# Editing a minibinder against a ketopantoate reductase family protein

The target was a ketopantoate reductase family protein from Lactobacillus helveticus.

Target sequence: MKVTIVGGGNIGTQFAVHFAEKDHDVYIRTSKPSCFSSVLSIVNHNGDVIHQGKIKKATSSDKEAFENADLIFVTVPSFLMKKAADQMLPYLKKE

Starting binder sequence: QSILEDFEEILEELRPYLESSPEVFDYLAVPRGEDYVYLITVENGKLRITRAKKKDIRRVLKEQQ

A model of the two together, with the target as the first chain:
């Protein structure tokens, strides 16, 4: 299924890796897509990789991120939440 | 297993990180094919989940300011 994570911070990346490990098509909606590798990892205190997953794409395109998403998860700071909601709302009526 | 069940498993796995984070973020989960969304907040160090209608997203987010 298609999962879109809005926000490329620490929490968003962790959700993205976990969804990818469960074989979802994961998109990350971010203003800086070039900062993302297609393979993302979660490491422990010792630097050991404990989770790893391949995301489908990091993108700054609202259409690419939200069109046909089966789940959208928003992980931005609270003051950005309204902007994120406004960006995704036009796509929520599509099936 | 449904995508919402996967979300719940991941949320439970990450709960300690969410509840102990020094940054207070609100989170929003928007499933396809339903008329509601899930607002996820951390209050007094404990994760709370609130359902709201998709049409009410802007009003619900305003009330969290």

All structures and binding outcomes here were predicted by computer, and none was measured.

## The binder's first strand

The thing to know about trial 1, with binder edits Glu9Thr, Leu28Met and Ala29Met, is that it left the predicted interaction about the same. Thr9 gave up a salt bridge to target Lys22. Met28 kept its backbone hydrogen bonding to target Val74 and reached target Met81 and Met88, while Met29 met target Leu71, which binder Pro31 no longer touched. The changes may have offset one another or simply mattered little. The starting design remained the baseline, the best design so far.

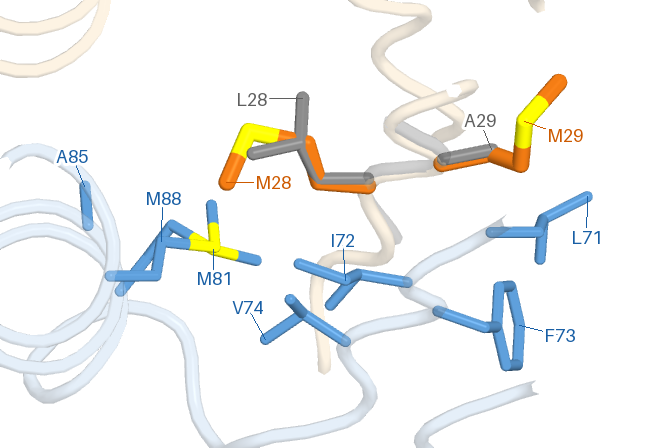
Leu28Met and Ala29Met near target Leu71, Val74, Met81 and Met88, with old side chains gray, new ones orange and target residues blue. In every panel, a dashed line is a polar contact in that particular model; the text counts only contacts that most of the models share.

In trial 2, Tyr27Glu and Lys62Arg made a poorer predicted binder than the baseline. Tyr27 had lain against target Ile11, Phe73 and Thr75, and the glutamate no longer reached Ile11. Position 62 had no lasting contact with either side chain. The likelier cost was a charge in a largely nonpolar patch, where a carboxylate sheds water and gets little in return.

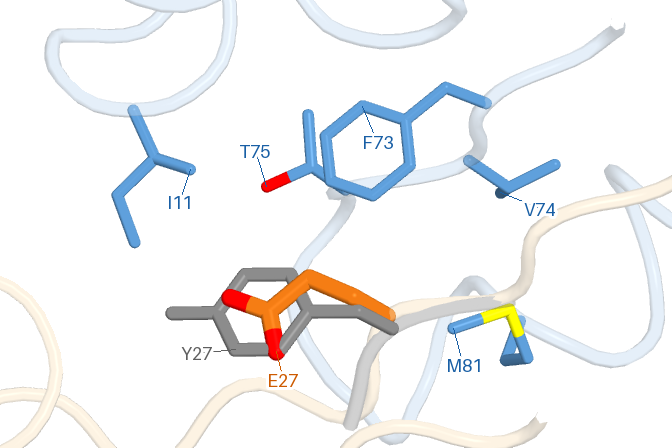
Tyr27Glu beside target Ile11, Phe73 and Thr75.

Trial 3 combined Leu28Phe, Arg58Gln and Leu61Asp, and predicted affinity went down. Phe28 held on to target Val74 and added target Met81. In the binder's second helix, Gln58 lost the arginine's salt bridge to target Asp86 and its contact with target Leu89. Asp61 touched target Lys82 but also put a charge against the nonpolar target Met81. Either helix edit could plausibly have been responsible.

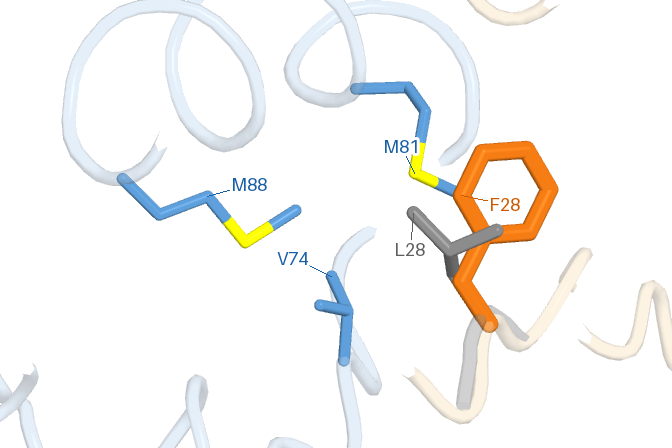
Leu28Phe beside target Val74, Met81 and Met88.

Ala29Phe, alone in trial 4, was expected to weaken the complex. The alanine had only grazed target Leu71, Ile72 and Phe73. The ring settled against Leu71, and binder Pro31 lost its contact there. Met29 had made the same exchange in trial 1 without a net penalty, so the contacts did not explain the result. Perhaps a rigid ring fitted less easily than a flexible chain.

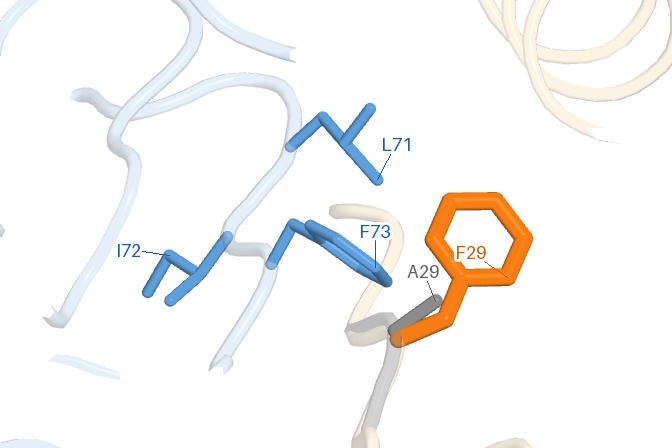
Ala29Phe beside target Leu71, Ile72 and Phe73.

## The first helix and the loop after the strand

After Ile10Gln and Arg32Glu in trial 5, predicted affinity was lower. Ile10 had nestled among target Phe15, His18, Phe19 and Lys22. Glutamine hydrogen-bonded to His18 but let go of Phe19 and Lys22. In the loop, Glu32 kept the backbone bond to target Asp70, but lost the salt bridge and the contact with target Ala69. Both a polar group among aromatic rings and an acid beside an acid could have hurt.

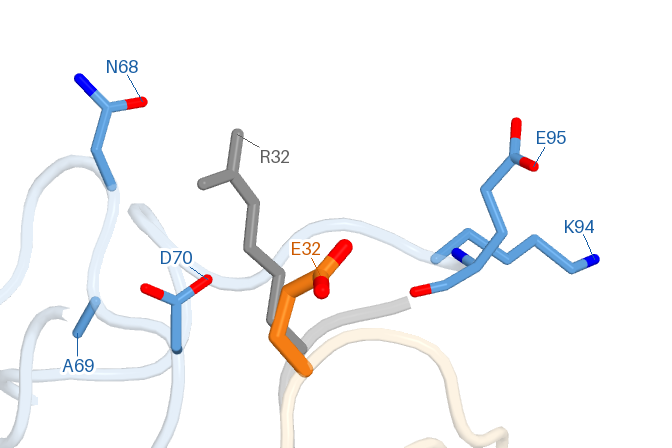
Arg32Glu beside target Asn68, Ala69 and Asp70.

Trial 6 brought Ile3Trp, Ile10Ser and Leu18Tyr, which together weakened the predicted interaction. Ile3 had touched target Met1, Val3, His24, Asp70 and Leu71, and the bulkier tryptophan kept only Leu71. Ser10 fell short of target Phe19 and Lys22, and Tyr18 merely brushed target Ile11 and Phe15, where leucine had sat firmly. The unedited binder Phe7 also lost target Phe19 and Leu71, suggesting that the whole helix was seated less well.

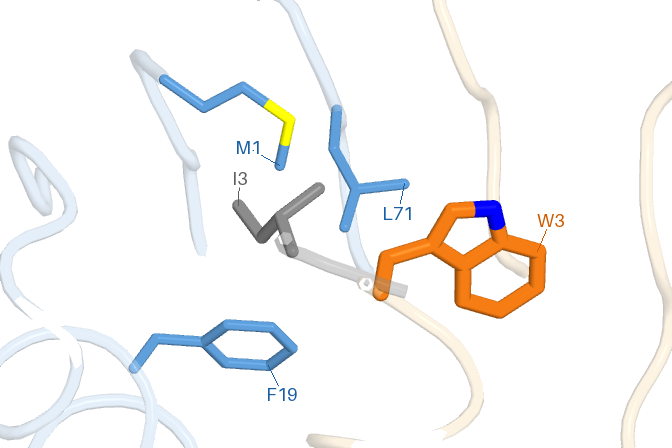
Ile3Trp near target Met1, Phe19 and Leu71, with the old binder laid onto the new pose.

Relative to the baseline, Glu9Asp in trial 7 gave a roughly equivalent predicted binder. The shorter acid no longer formed the salt bridge to target Lys22. Because this edit came alone, it suggested that the bridge was worth little, as is common for ion pairs that compete with water. The baseline stayed as it was.

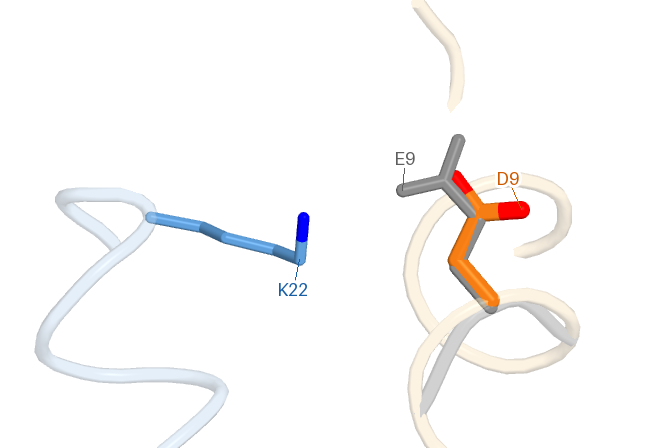
Glu9Asp near target Lys22.

## The second helix and the strand pairing

Trial 8 tested Leu61Ile alone, and predicted affinity went up. Leucine had rested on target Met81, and isoleucine kept that contact while adding target Lys82. Asp61 had touched both in trial 3, so reaching Lys82 was no guarantee of a gain. Isoleucine probably helped by staying nonpolar while its branched shape fitted this target helix better. The edit was carried forward into a new baseline.

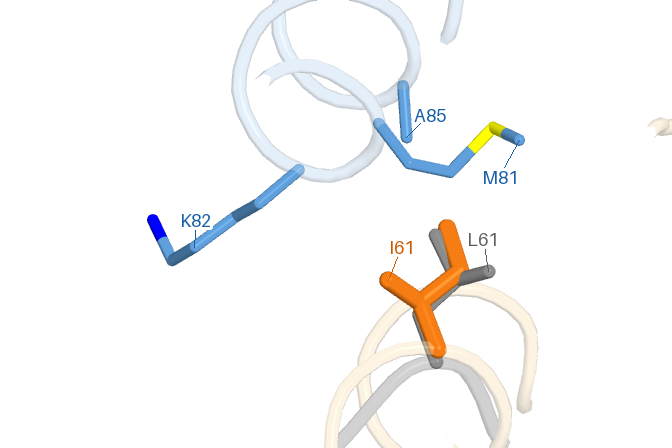
Leu61Ile beside target Met81, Lys82 and Ala85.

Tyr27Asp and Val30Tyr, in trial 9, were expected to loosen the complex. Asp27 hydrogen-bonded to target Thr75 but lost target Ile11, again placing an acid beside target Phe73. Tyr30 kept the valine's backbone bond to target Ile72 and its contacts with target Met88 and Leu92. It also reached target Val74, which binder Leu28's side chain lost, and binder Val24 and Asp26 lost backbone bonds to target Ser78. The charge, crowding by the ring, or both may have disturbed the strand.

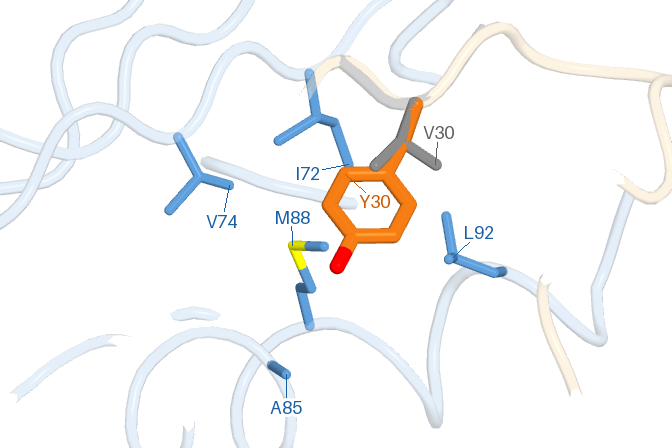
Val30Tyr among target Ile72, Val74, Met88 and Leu92.

After Glu9Gln, Phe25Leu and Tyr27Val in trial 10, computed affinity was lower. Gln9 turned the salt bridge with target Lys22 into a hydrogen bond, probably a minor change given trial 7. Leu25 left target Val76 and Pro77 for target Ile11, and Val27 kept only target Thr75. Binder Phe7 also lost target Phe15, Phe19 and Leu71. Shrinking both aromatic residues may have removed support for the helix as well as the strand.

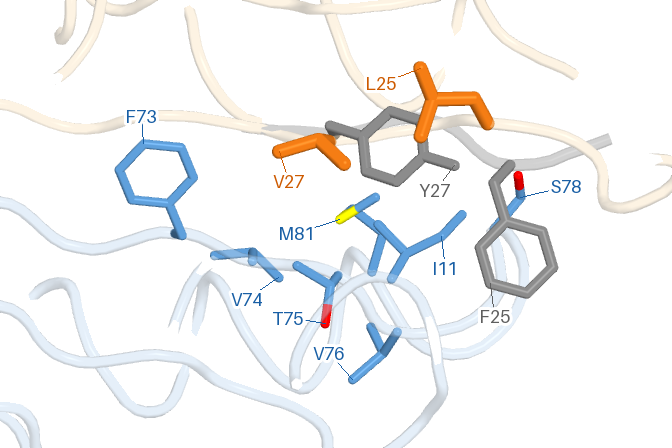
Tyr27Val and Phe25Leu near target Ile11, Phe73, Thr75 and Val76.

The main point about trial 11, with Pro31Asp, Ile57Val and Arg58Glu, is that it greatly weakened the predicted interaction. Val57 still touched target Leu89, but Glu58 replaced the salt bridge to target Asp86 with a nearby like charge. Asp31 gave up the proline's snug contact with target Leu71, and binder Arg32 lost its salt bridge to target Asp70. Ion pairs thus failed at separate sites, which could account for the size of the drop.

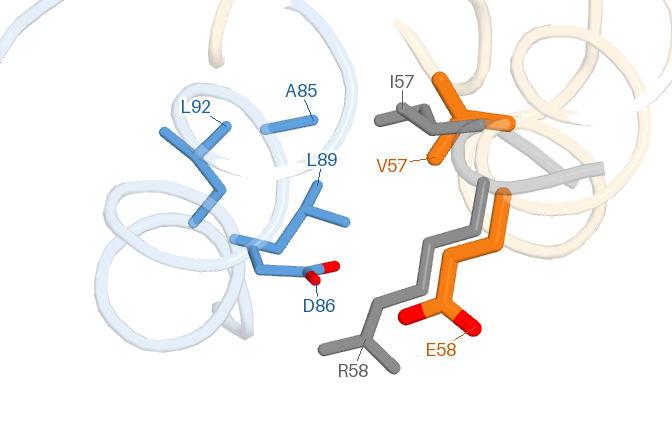
Arg58Glu and Ile57Val near target Ala85, Asp86, Leu89 and Leu92.

## The helical faces and the strand beside them

In trial 12, Glu13Ile, Leu14Pro and Phe25Tyr made a far poorer predicted binder than the baseline. Ile13 stayed against target His18 but lost a hydrogen bond to target His51. Pro14 lost the leucine's hold on target Gln14, Phe15 and His18, and Tyr25 came away from target Val76 and Pro77. Proline lacks the backbone NH that a helix needs, making it a natural suspect, although the added hydroxyl at position 25 may also have cost something.

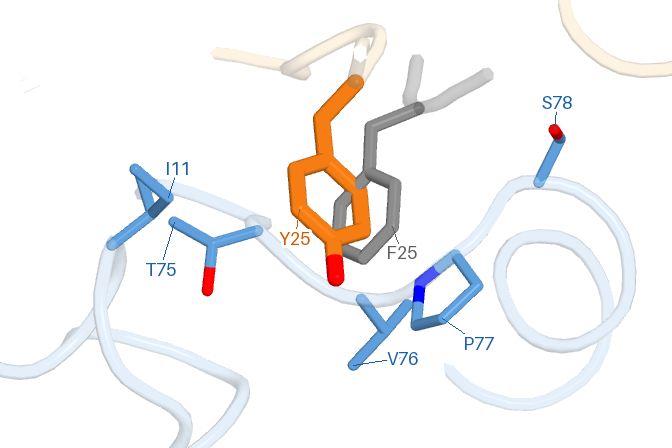
Phe25Tyr near target Ile11, Val76 and Pro77.

Trial 13 combined Asp6Glu, Glu13Ala and Asp26Asn, and predicted affinity stayed about level. Glu6 preserved the contact with target Lys22 and the hydrogen bond to target His24. Ala13 gave up target His18 and His51, and Asn26 lost the backbone bond to target Ser78. Those lost contacts appeared dispensable, which pointed away from position 13 as the cause in trial 12. None of the edits was kept.

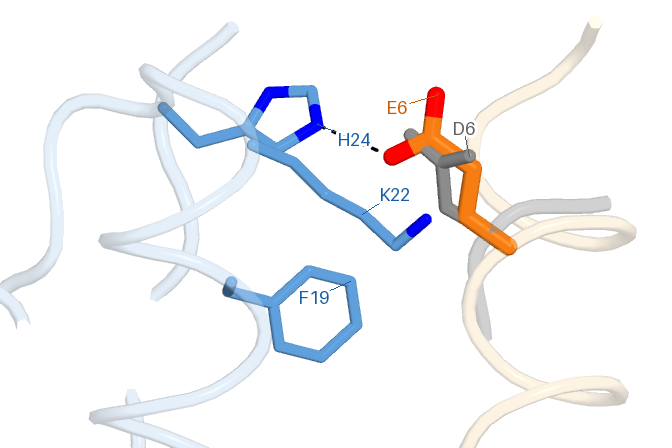
Asp6Glu beside target Phe19, Lys22 and His24.

Ile57Leu, in trial 14, was expected to leave the complex essentially unchanged. Leucine kept the contact with target Leu89 and added target Ala85. This site seemed to accept either nonpolar shape, and the extra contact brought no clear benefit. The baseline retained isoleucine.

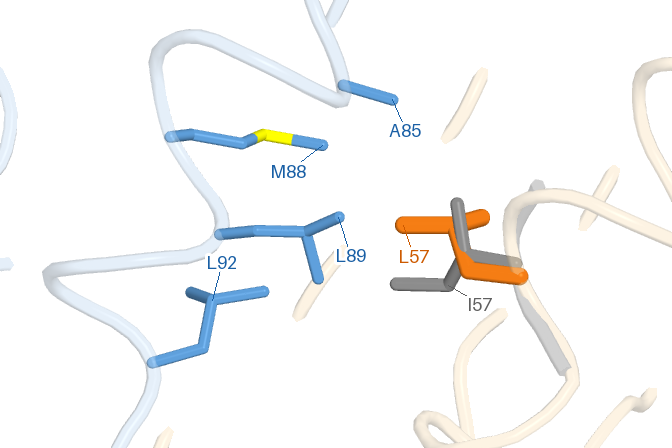
Ile57Leu beside target Ala85 and Leu89.

After Phe7Tyr, Glu9Gln and Pro31Lys in trial 15, predicted affinity was much lower. Tyr7 stayed with target Phe19, Leu71 and Phe73 but lost Phe15, and its hydroxyl may have been unwelcome in so nonpolar a cluster. Gln9 again hydrogen-bonded to target Lys22. Lys31 made only glancing contact with target Asp70 and Leu71, and binder Val30 lost target Met88. Both charged replacements of Pro31 had now accompanied large drops, though neither was tested alone.

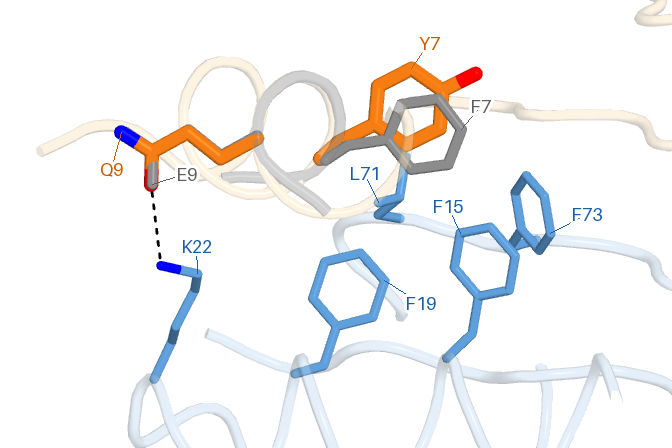
Phe7Tyr and Glu9Gln near target Phe15, Phe19, Lys22, Leu71 and Phe73.

What stood out about Tyr27Met and Leu28Ile in trial 16 was that they left the predicted interaction much as it was. Ile28 kept its backbone bond to target Val74 and its contact with target Met81, but its side chain lost Val74 and target Met88. Met27 touched target Phe73 and Thr75 without Ile11, just as the acids had. This suggested that a sizeable, uncharged side chain mattered more here than reaching Ile11. Neither edit was adopted.

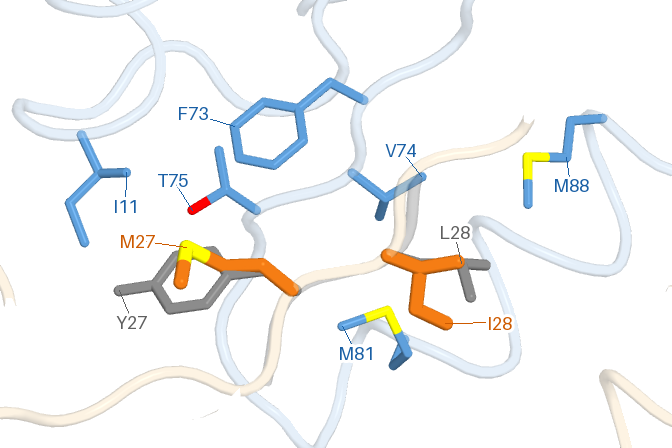
Tyr27Met and Leu28Ile near target Ile11, Phe73, Val74, Thr75 and Met81.

## The two ends of the interface

In trial 17, Asp26Gln and Tyr38Ile made a better predicted binder than the baseline. Gln26 exchanged a backbone bond to target Ser78 for close contact with Ser78 and target Met81, perhaps helped by its extra length and lack of charge. Position 38, in the binder's second strand, had no persistent target contact before or after, so any effect was probably indirect. Binder Arg32, Lys54 and Arg58 also gained contact with target Asn68, Leu92 and Asp86, respectively. The edits could not be credited separately, and both entered the baseline.

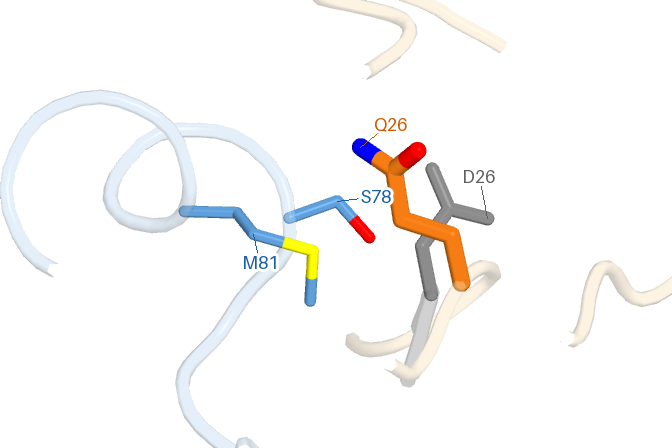
Asp26Gln beside target Ser78 and Met81.

Trial 18 combined Ile3Val, Ser21Leu and Gly33Lys, and predicted affinity fell. Val3 kept target Met1, His24 and Leu71 but lost target Val3 and Asp70. Leu21 only skimmed target Ile11, and Lys33 made no lasting contact. Next door, binder Arg32 lost its contact and hydrogen bond with target Asn68. Glycine allows backbone angles that other residues resist, so replacing it may have strained this loop.

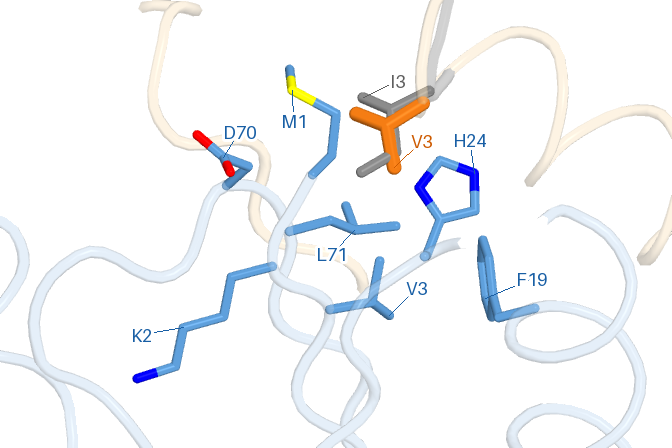
Ile3Val near target Met1, Val3, His24, Asp70 and Leu71.

Ile3Val, Lys62Arg and Gln64Asn, in trial 19, were expected to strengthen the complex. Val3 made the same contacts as in trial 18, which shifted suspicion for that drop toward the loop edits. Neither Arg62 nor Asn64 held on to the target. Elsewhere, binder Val24 gained target Phe79 and binder Gln26 formed a backbone bond with target Val76, while the gains to Asn68, Leu92 and Asp86 from trial 17 receded. Longer strand pairing may have helped, but the edited residues' own contacts did not explain the gain. All three edits were kept.

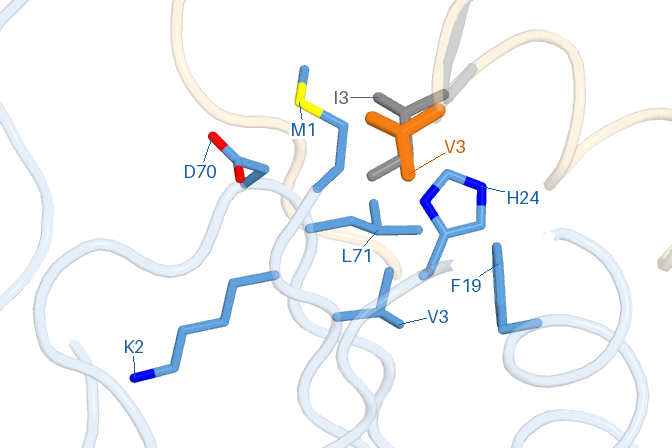
Ile3Val beside target Met1, His24 and Leu71.

## What the target asked of a binder

The best design came from trial 19 and carried Ile3Val, Asp26Gln, Tyr38Ile, Leu61Ile, Lys62Arg and Gln64Asn. It was predicted to bind far better than the starting design, with a confidently modelled interface.

Final binder sequence: QSVLEDFEEILEELRPYLESSPEVFQYLAVPRGEDYVILITVENGKLRITRAKKKDIRRVIRENQ

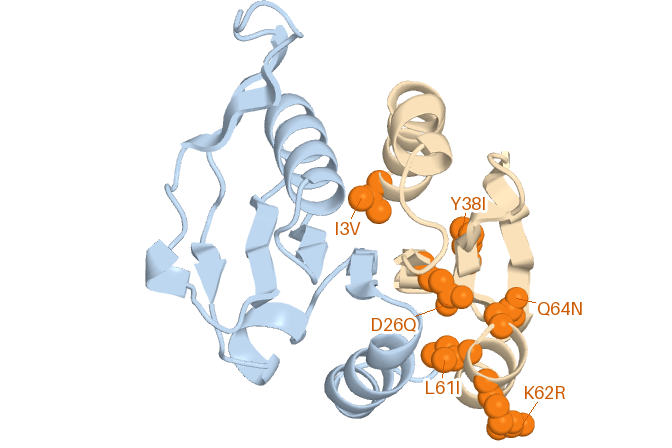
The whole final complex, with the target pale blue, the binder pale orange and side chains that differ from the start as orange spheres.

The predictions favored a binder strand paired with the target's, through backbone bonds from binder positions 26, 28 and 30 to target Val76, Val74 and Ile72. Along it they favored a neutral glutamine at 26, phenylalanine at 25, tyrosine or methionine at 27, a medium nonpolar residue at 28, valine at 30 and proline at 31.

On the first helix, they favored a nonpolar face of Val3 or Ile3, Phe7, Ile10, Leu14 and Leu18, covering target Ile11, Phe15, Phe19, Leu71 and Phe73. Binder positions 9 and 13 were more forgiving. On the second helix, they favored isoleucine at 61 against target Met81 and Lys82, and isoleucine or leucine at 57 against target Leu89. Binder Arg32 and Arg58 supplied partners for target Asp70 and Asp86.

The predictions disfavored phenylalanine at binder position 29, the only penalty traced to a single edit. From combined edits, and so less certainly, they also argued against acids at 27, 32, 58 or 61, charge at 31, polar groups at 7 or 10, and proline within the first helix.